An arginine on a helix of the CRISPR-associated endoribonuclease Cas2, from Clostridia incertae sedis, lies at the center of the site considered here. The binder is an antibody Fv, with residues numbered sequentially along each chain. All structures and binding outcomes described below are computed, and none is an experimental measurement.

Target sequence: MLLVVTYDVNTADPGGAQRLRQVAKLCERYGARVQNSVFEVMVDAAQLTVLKSELQRTMDPEKDSIRFYRLGNHYQNKIDTLGRSAKVEAGQPLIL

Starting design: VH: QVQLQESGPGLVAPSQSLSITCTVSGFSLTGYGINWVRQPPGKGLEWLGMIVLEDLILYNSALKSRLSISKDNSKSQVFLKMNSLHTDDTARYYCARGTGRSLDYWGQGTTVTVSS VL: DIVLTQSPASLSASVGETVTITCRASGNVDDVLAWYQQKQGKSPQLLVYYADNLADGVPSRFSGSGSGTQYSLKINSLQPDDFGSYYCQHADSGTVTFGGGTKLEIK

In the starting model, heavy-chain CDR-H2, heavy-chain CDR-H3 and light-chain CDR-L3 converge on this residue, target Arg57. Light-chain CDR-L1 and CDR-L2 meet a second, basic helical stretch that carries target Arg19, Arg21 and Lys25. This design is the first lead.

Trial 1 combines light-chain Y50N and T95R, and modeling suggests that the pair greatly loosens binding. In the current lead, light-chain Tyr50 packs against target Gln18 and Arg19 and hydrogen-bonds to the backbone of target Thr58, while light-chain Thr95 grazes target Arg57. The variant cannot be placed reliably on the target, so its contacts are unknown. An arginine beside target Arg57 could be repelled, but this trial does not separate the mutations. Both are discarded.

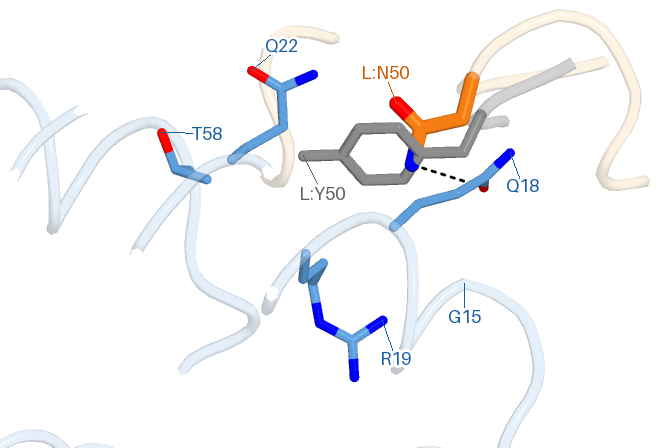
Light-chain Y50N near target Gln18, Arg19 and Thr58, with the old side chain in gray, the new one in orange and target residues in blue. In every panel, a dashed line is a polar contact in that particular model; only those that persist from model to model count as bonds in the text.

Following light-chain A91L in trial 2, the binder is predicted to bind about as strongly as before. Leucine, like alanine, only brushes target Arg57. Elsewhere, heavy-chain Arg101 gains packing on target Thr58 but loses its salt bridge with target Glu54. The added bulk finds no evident use, and light-chain Ala91 stays.

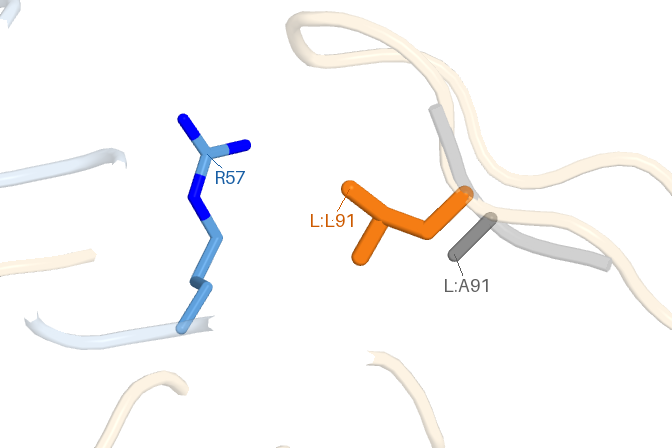
Light-chain A91L beside target Arg57.

Engineered into the current lead in trial 3, heavy-chain G98D tightens predicted binding. This CDR-H3 position exchanges a marginal contact with target Gln56 for a marginal one with target Arg57. Heavy-chain Tyr32 gains a hydrogen bond to target Glu62, and heavy-chain Arg101 gains one to the backbone of target Glu54, while heavy-chain Thr99 loses its bond to the backbone of target Met59. A negative charge near target Arg57 plausibly helps, although no salt bridge appears in this model. The variant becomes the current lead.

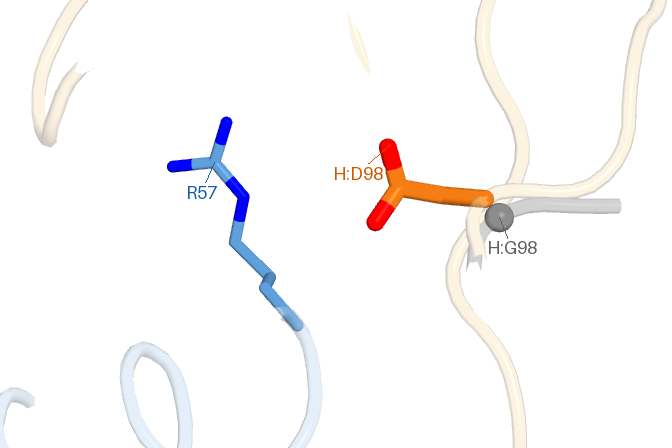
Heavy-chain G98D beside target Arg57.

In comparison with the current lead, the binder carrying heavy-chain D98R in trial 4 shows a large loss of predicted affinity. The arginine makes more contact than the aspartate, packing on target Arg57 and hydrogen-bonding to its backbone, but it brings two positive charges together. Heavy-chain Gly100 also loses its backbone bond with target Arg57, while gaining one with target Met59. Together with G98D, this suggests that charge matters more here than the extent of contact. Heavy-chain Asp98 is retained.

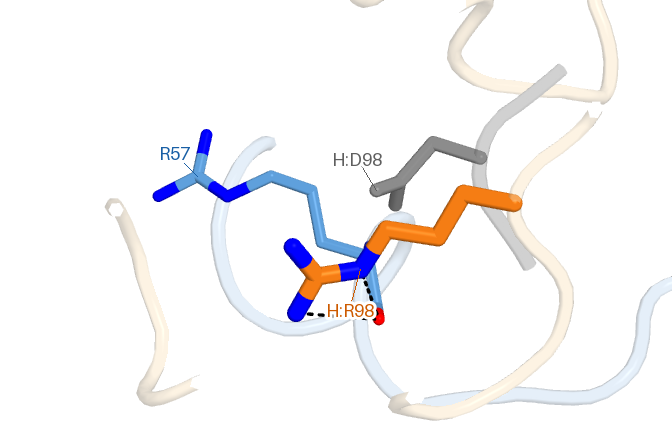
Heavy-chain D98R beside target Arg57.

Computationally, the binder carrying light-chain Y50R in trial 5 binds far less favorably than the current lead. No dependable binding mode emerges to compare with the contacts of the tyrosine. Because the position faces target Arg19 on an already basic helix, electrostatic repulsion is a reasonable inference. The mutation is dropped.

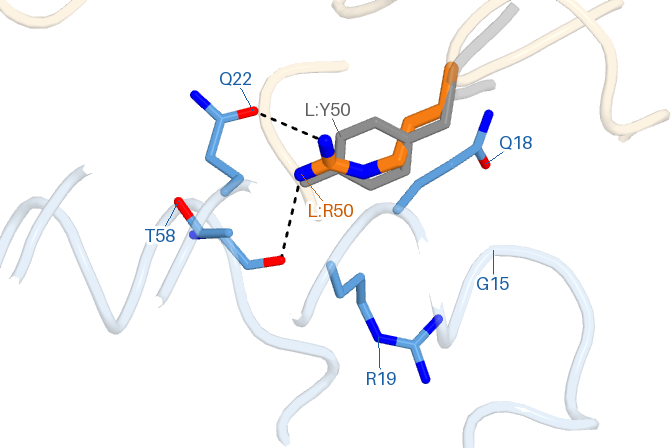
Light-chain Y50R near target Gln18, Arg19, Gln22 and Thr58.

For trial 6, the modeled complex suggests that heavy-chain R101K loosens binding relative to the current lead. Lysine preserves the salt bridge with target Glu54, as well as the packing and backbone bond with target Arg57. It loses the hydrogen bonds that arginine makes to target Thr58 and the backbone of target Glu54, and light-chain Ser93 loses its bond to target Arg57. Positive charge alone therefore seems insufficient, probably because a guanidinium group can bridge more partners than an amine. Heavy-chain Arg101 stays.

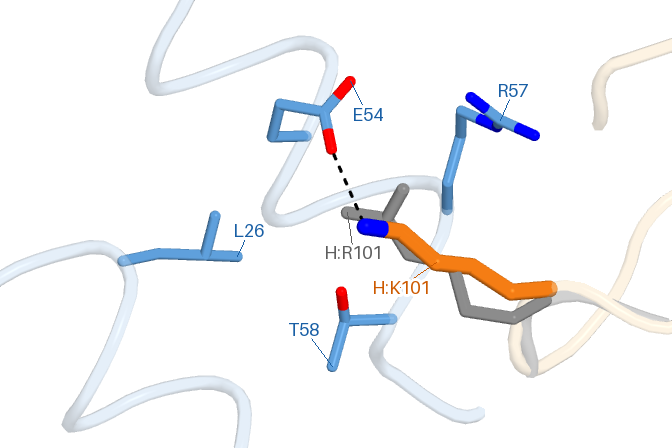
Heavy-chain R101K among target Glu54, Arg57 and Thr58.

With light-chain Y50W in trial 7, the binder is expected to hold the target about as strongly as before. Tryptophan keeps the packing on target Gln18 and Arg19 and extends it to target Gln22 and Thr58, but gives up the hydrogen bond to the Thr58 backbone. Broader packing may offset the lost polar contact. The current lead keeps its tyrosine.

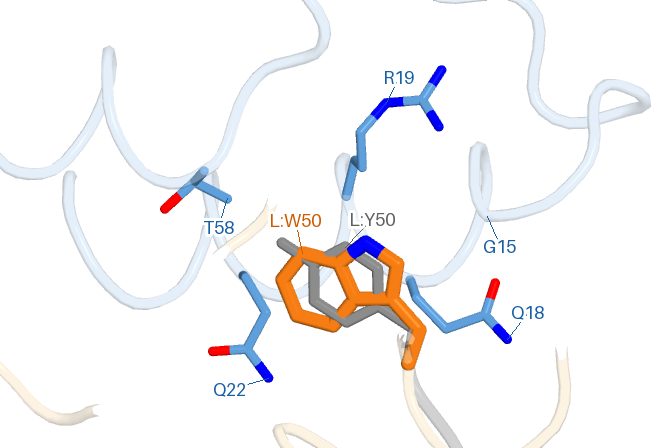
Light-chain Y50W against target Gln18, Arg19, Gln22 and Thr58.

Introduced in trial 8, the light-chain S93T mutation leaves predicted binding essentially intact. Threonine retains the backbone hydrogen bond to target Arg57, adds a hydrogen bond to target Arg29 and packs on target Glu54. These extra CDR-L3 contacts bring no discernible benefit, and the mutation is not carried forward.

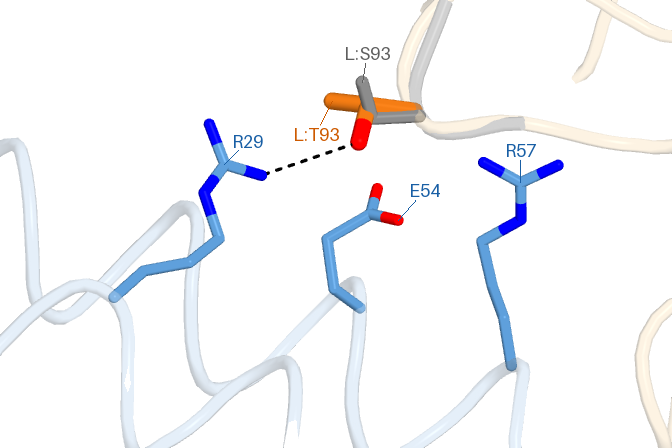
Light-chain S93T near target Arg29, Glu54 and Arg57.

Relative to the current lead, the binder carrying heavy-chain G100T in trial 9 shows a gain in computed affinity. Glycine forms a backbone-to-backbone hydrogen bond with target Arg57; threonine keeps it, adds one with target Met59 and packs on target Asp60. Heavy-chain Thr99 recovers its bond to the Met59 backbone, and heavy-chain Arg97 forms a salt bridge with target Glu62, which loses its bond to heavy-chain Tyr32. A β-branched residue is less flexible than glycine and may steady CDR-H3 against the end of the target helix. This variant becomes the current lead.

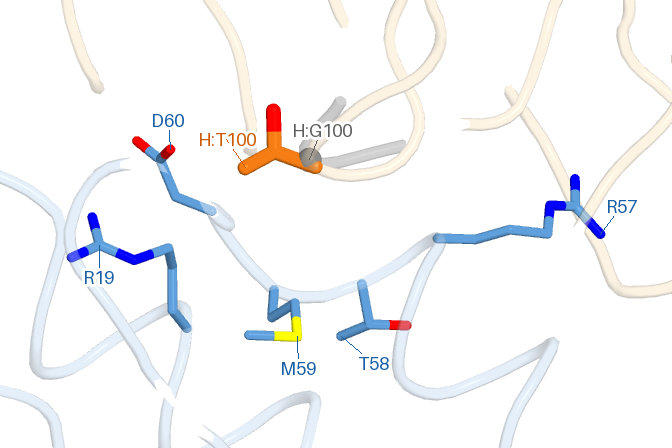
Heavy-chain G100T alongside target Arg57, Thr58, Met59 and Asp60.

In trial 10, the binder carrying light-chain D92E is computed to bind comparably to the current lead. Either residue hydrogen-bonds to target Arg57 through its own backbone, which may explain why side-chain length matters little. A separate salt bridge between light-chain Asp56 and target Lys63 disappears without an evident net cost. Light-chain Asp92 is kept.

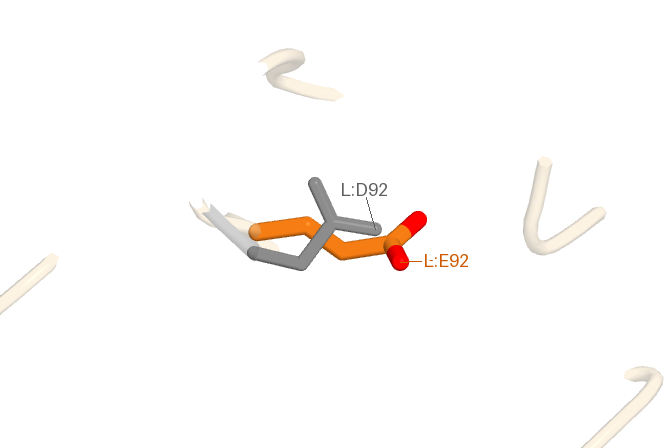
Light-chain D92E, with no target residue close enough to be drawn.

Trial 11 applies light-chain Y50N alone, and the model suggests little change in binding. Asparagine gives up the contacts of tyrosine with target Arg19 and Thr58, but still packs on target Gln18 and forms hydrogen bonds with target Gln18 and Gln22. An aromatic ring thus appears dispensable when a neutral amide can pair with these glutamines. The result casts suspicion on light-chain T95R in trial 1, although the lead has since changed and that mutation is not isolated. Light-chain Tyr50 remains.

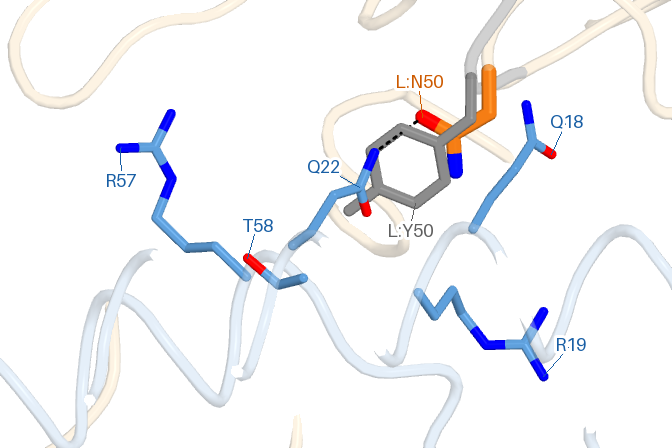
Light-chain Y50N near target Gln18, Arg19 and Gln22.

Following heavy-chain L56Y in trial 12, predicted binding is about as strong as before. Leucine makes only glancing contact with target Ser53, whereas tyrosine lies across target Val50, Ser53 and Glu54 and hydrogen-bonds to Glu54. Losses elsewhere, including the packing of heavy-chain Leu53 on target Lys52, may cancel the benefit of this larger CDR-H2 footprint. The current lead is unchanged.

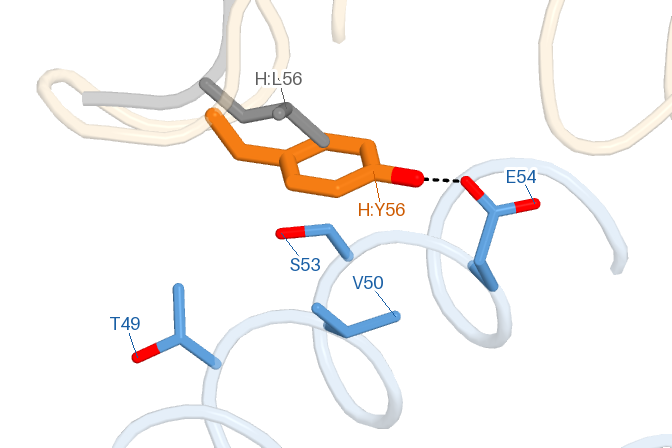
Heavy-chain L56Y near target Val50, Ser53 and Glu54.

Built into the current lead in trial 13, light-chain N53T tightens modeled binding. Asparagine packs on target Gly15 and hydrogen-bonds to its backbone; threonine forgoes that bond and packs on both target Pro14 and Gly15. Its methyl group may suit this small, largely nonpolar loop surface, though so modest a change in contacts explains the gain only in part. The mutation joins the current lead.

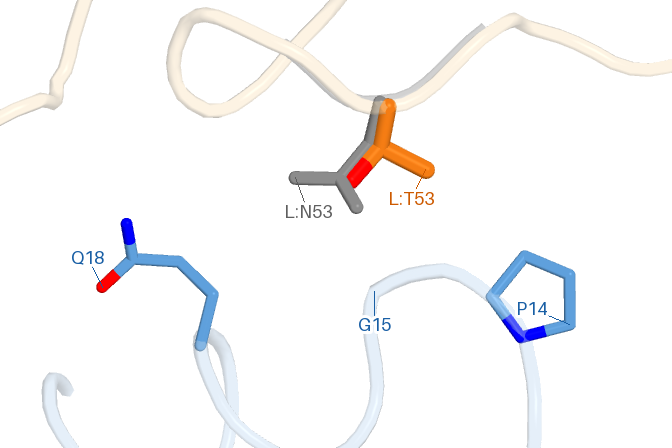
Light-chain N53T beside target Pro14, Gly15 and Gln18.

Compared with the current lead, the binder carrying heavy-chain V52S and L56I in trial 14 gains predicted affinity. Heavy-chain position 52 trades packing on target Arg57 for a hydrogen bond to target Ser53, while heavy-chain position 56 moves from the fringe of target Ser53 to pack on target Thr49 and Val50. The backbone of heavy-chain Gly33 gains a bond to target Gln56, and light-chain Asp92 and Ser93 lose their backbone bonds to target Arg57. Matching hydroxyl to hydroxyl and aliphatic to aliphatic may seat CDR-H2 better, but neither mutation can be credited alone. Both are carried forward.

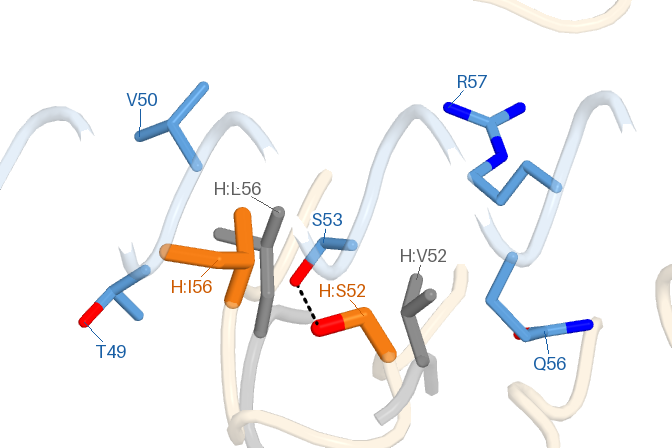
Heavy-chain V52S and L56I along target Thr49, Val50, Ser53, Gln56 and Arg57.

Computationally, the binder carrying heavy-chain G31S in trial 15 binds much like the current lead. Glycine and serine at this CDR-H1 position both just reach target Gln56, and the added hydroxyl finds no partner on the target. The mutation is not adopted.

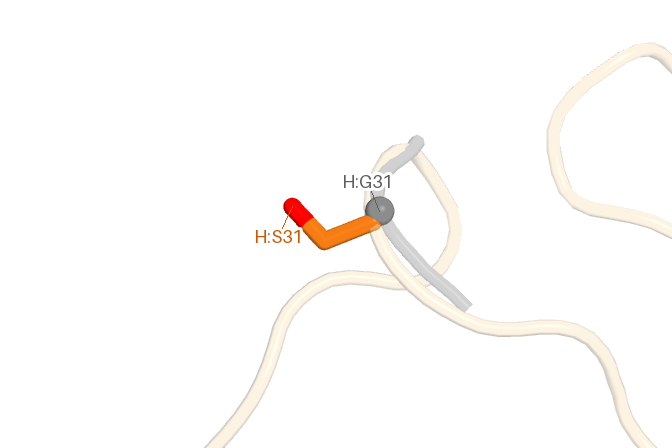
Heavy-chain G31S, with no target residue near enough to be shown.

The best design overall is the lead from trial 14, which carries heavy-chain V52S, L56I, G98D and G100T together with light-chain N53T. It is predicted to bind far better than the starting design, and its interface is modeled with confidence.

Final design: VH: QVQLQESGPGLVAPSQSLSITCTVSGFSLTGYGINWVRQPPGKGLEWLGMISLEDIILYNSALKSRLSISKDNSKSQVFLKMNSLHTDDTARYYCARDTTRSLDYWGQGTTVTVSS VL: DIVLTQSPASLSASVGETVTITCRASGNVDDVLAWYQQKQGKSPQLLVYYADTLADGVPSRFSGSGSGTQYSLKINSLQPDDFGSYYCQHADSGTVTFGGGTKLEIK

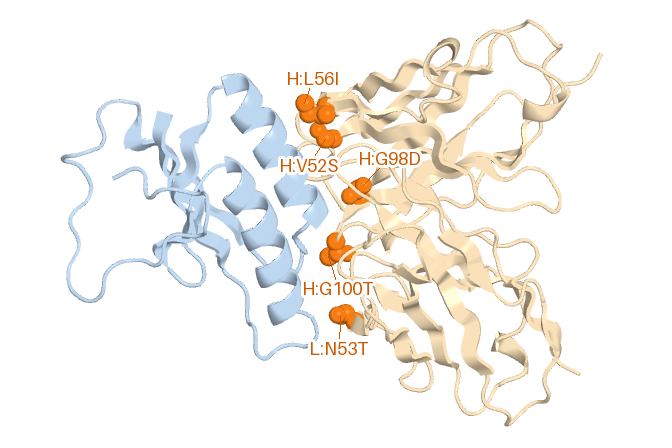
The final complex, with the target in pale blue, the binder in pale orange and the side chains that differ from the start as orange spheres.

Against this target, the predictions favor a CDR-H3 that complements Arg57 and its neighbors. Heavy-chain position 98 is best served by aspartate, which forms a salt bridge with target Arg57 in the final model. Threonine is preferred to glycine at heavy-chain position 100, where the backbone pairs with target Arg57 and Met59. Heavy-chain position 101 favors arginine over lysine for engaging target Glu54 and Thr58, and heavy-chain Arg97 pairs with target Glu62.

Around this core, the models favor heavy-chain Ser52 and Ile56 as a pair, providing a small hydroxyl for target Ser53 and a branched aliphatic side chain for target Thr49 and Val50. Threonine at light-chain position 53 suits the loop at target Gly15. Light-chain Asp30 and Asp31, which are not varied, supply negative charge opposite target Arg21 and Lys25, while light-chain position 50 accepts a neutral aromatic or amide side chain.

The clearest predicted liability is arginine facing the target's own arginines, at heavy-chain position 98, at light-chain position 50 and possibly at light-chain position 95. The larger side chains tried at heavy-chain position 31 and light-chain positions 91 to 93, like tyrosine at heavy-chain position 56, offer no computed advantage, even where they add contacts.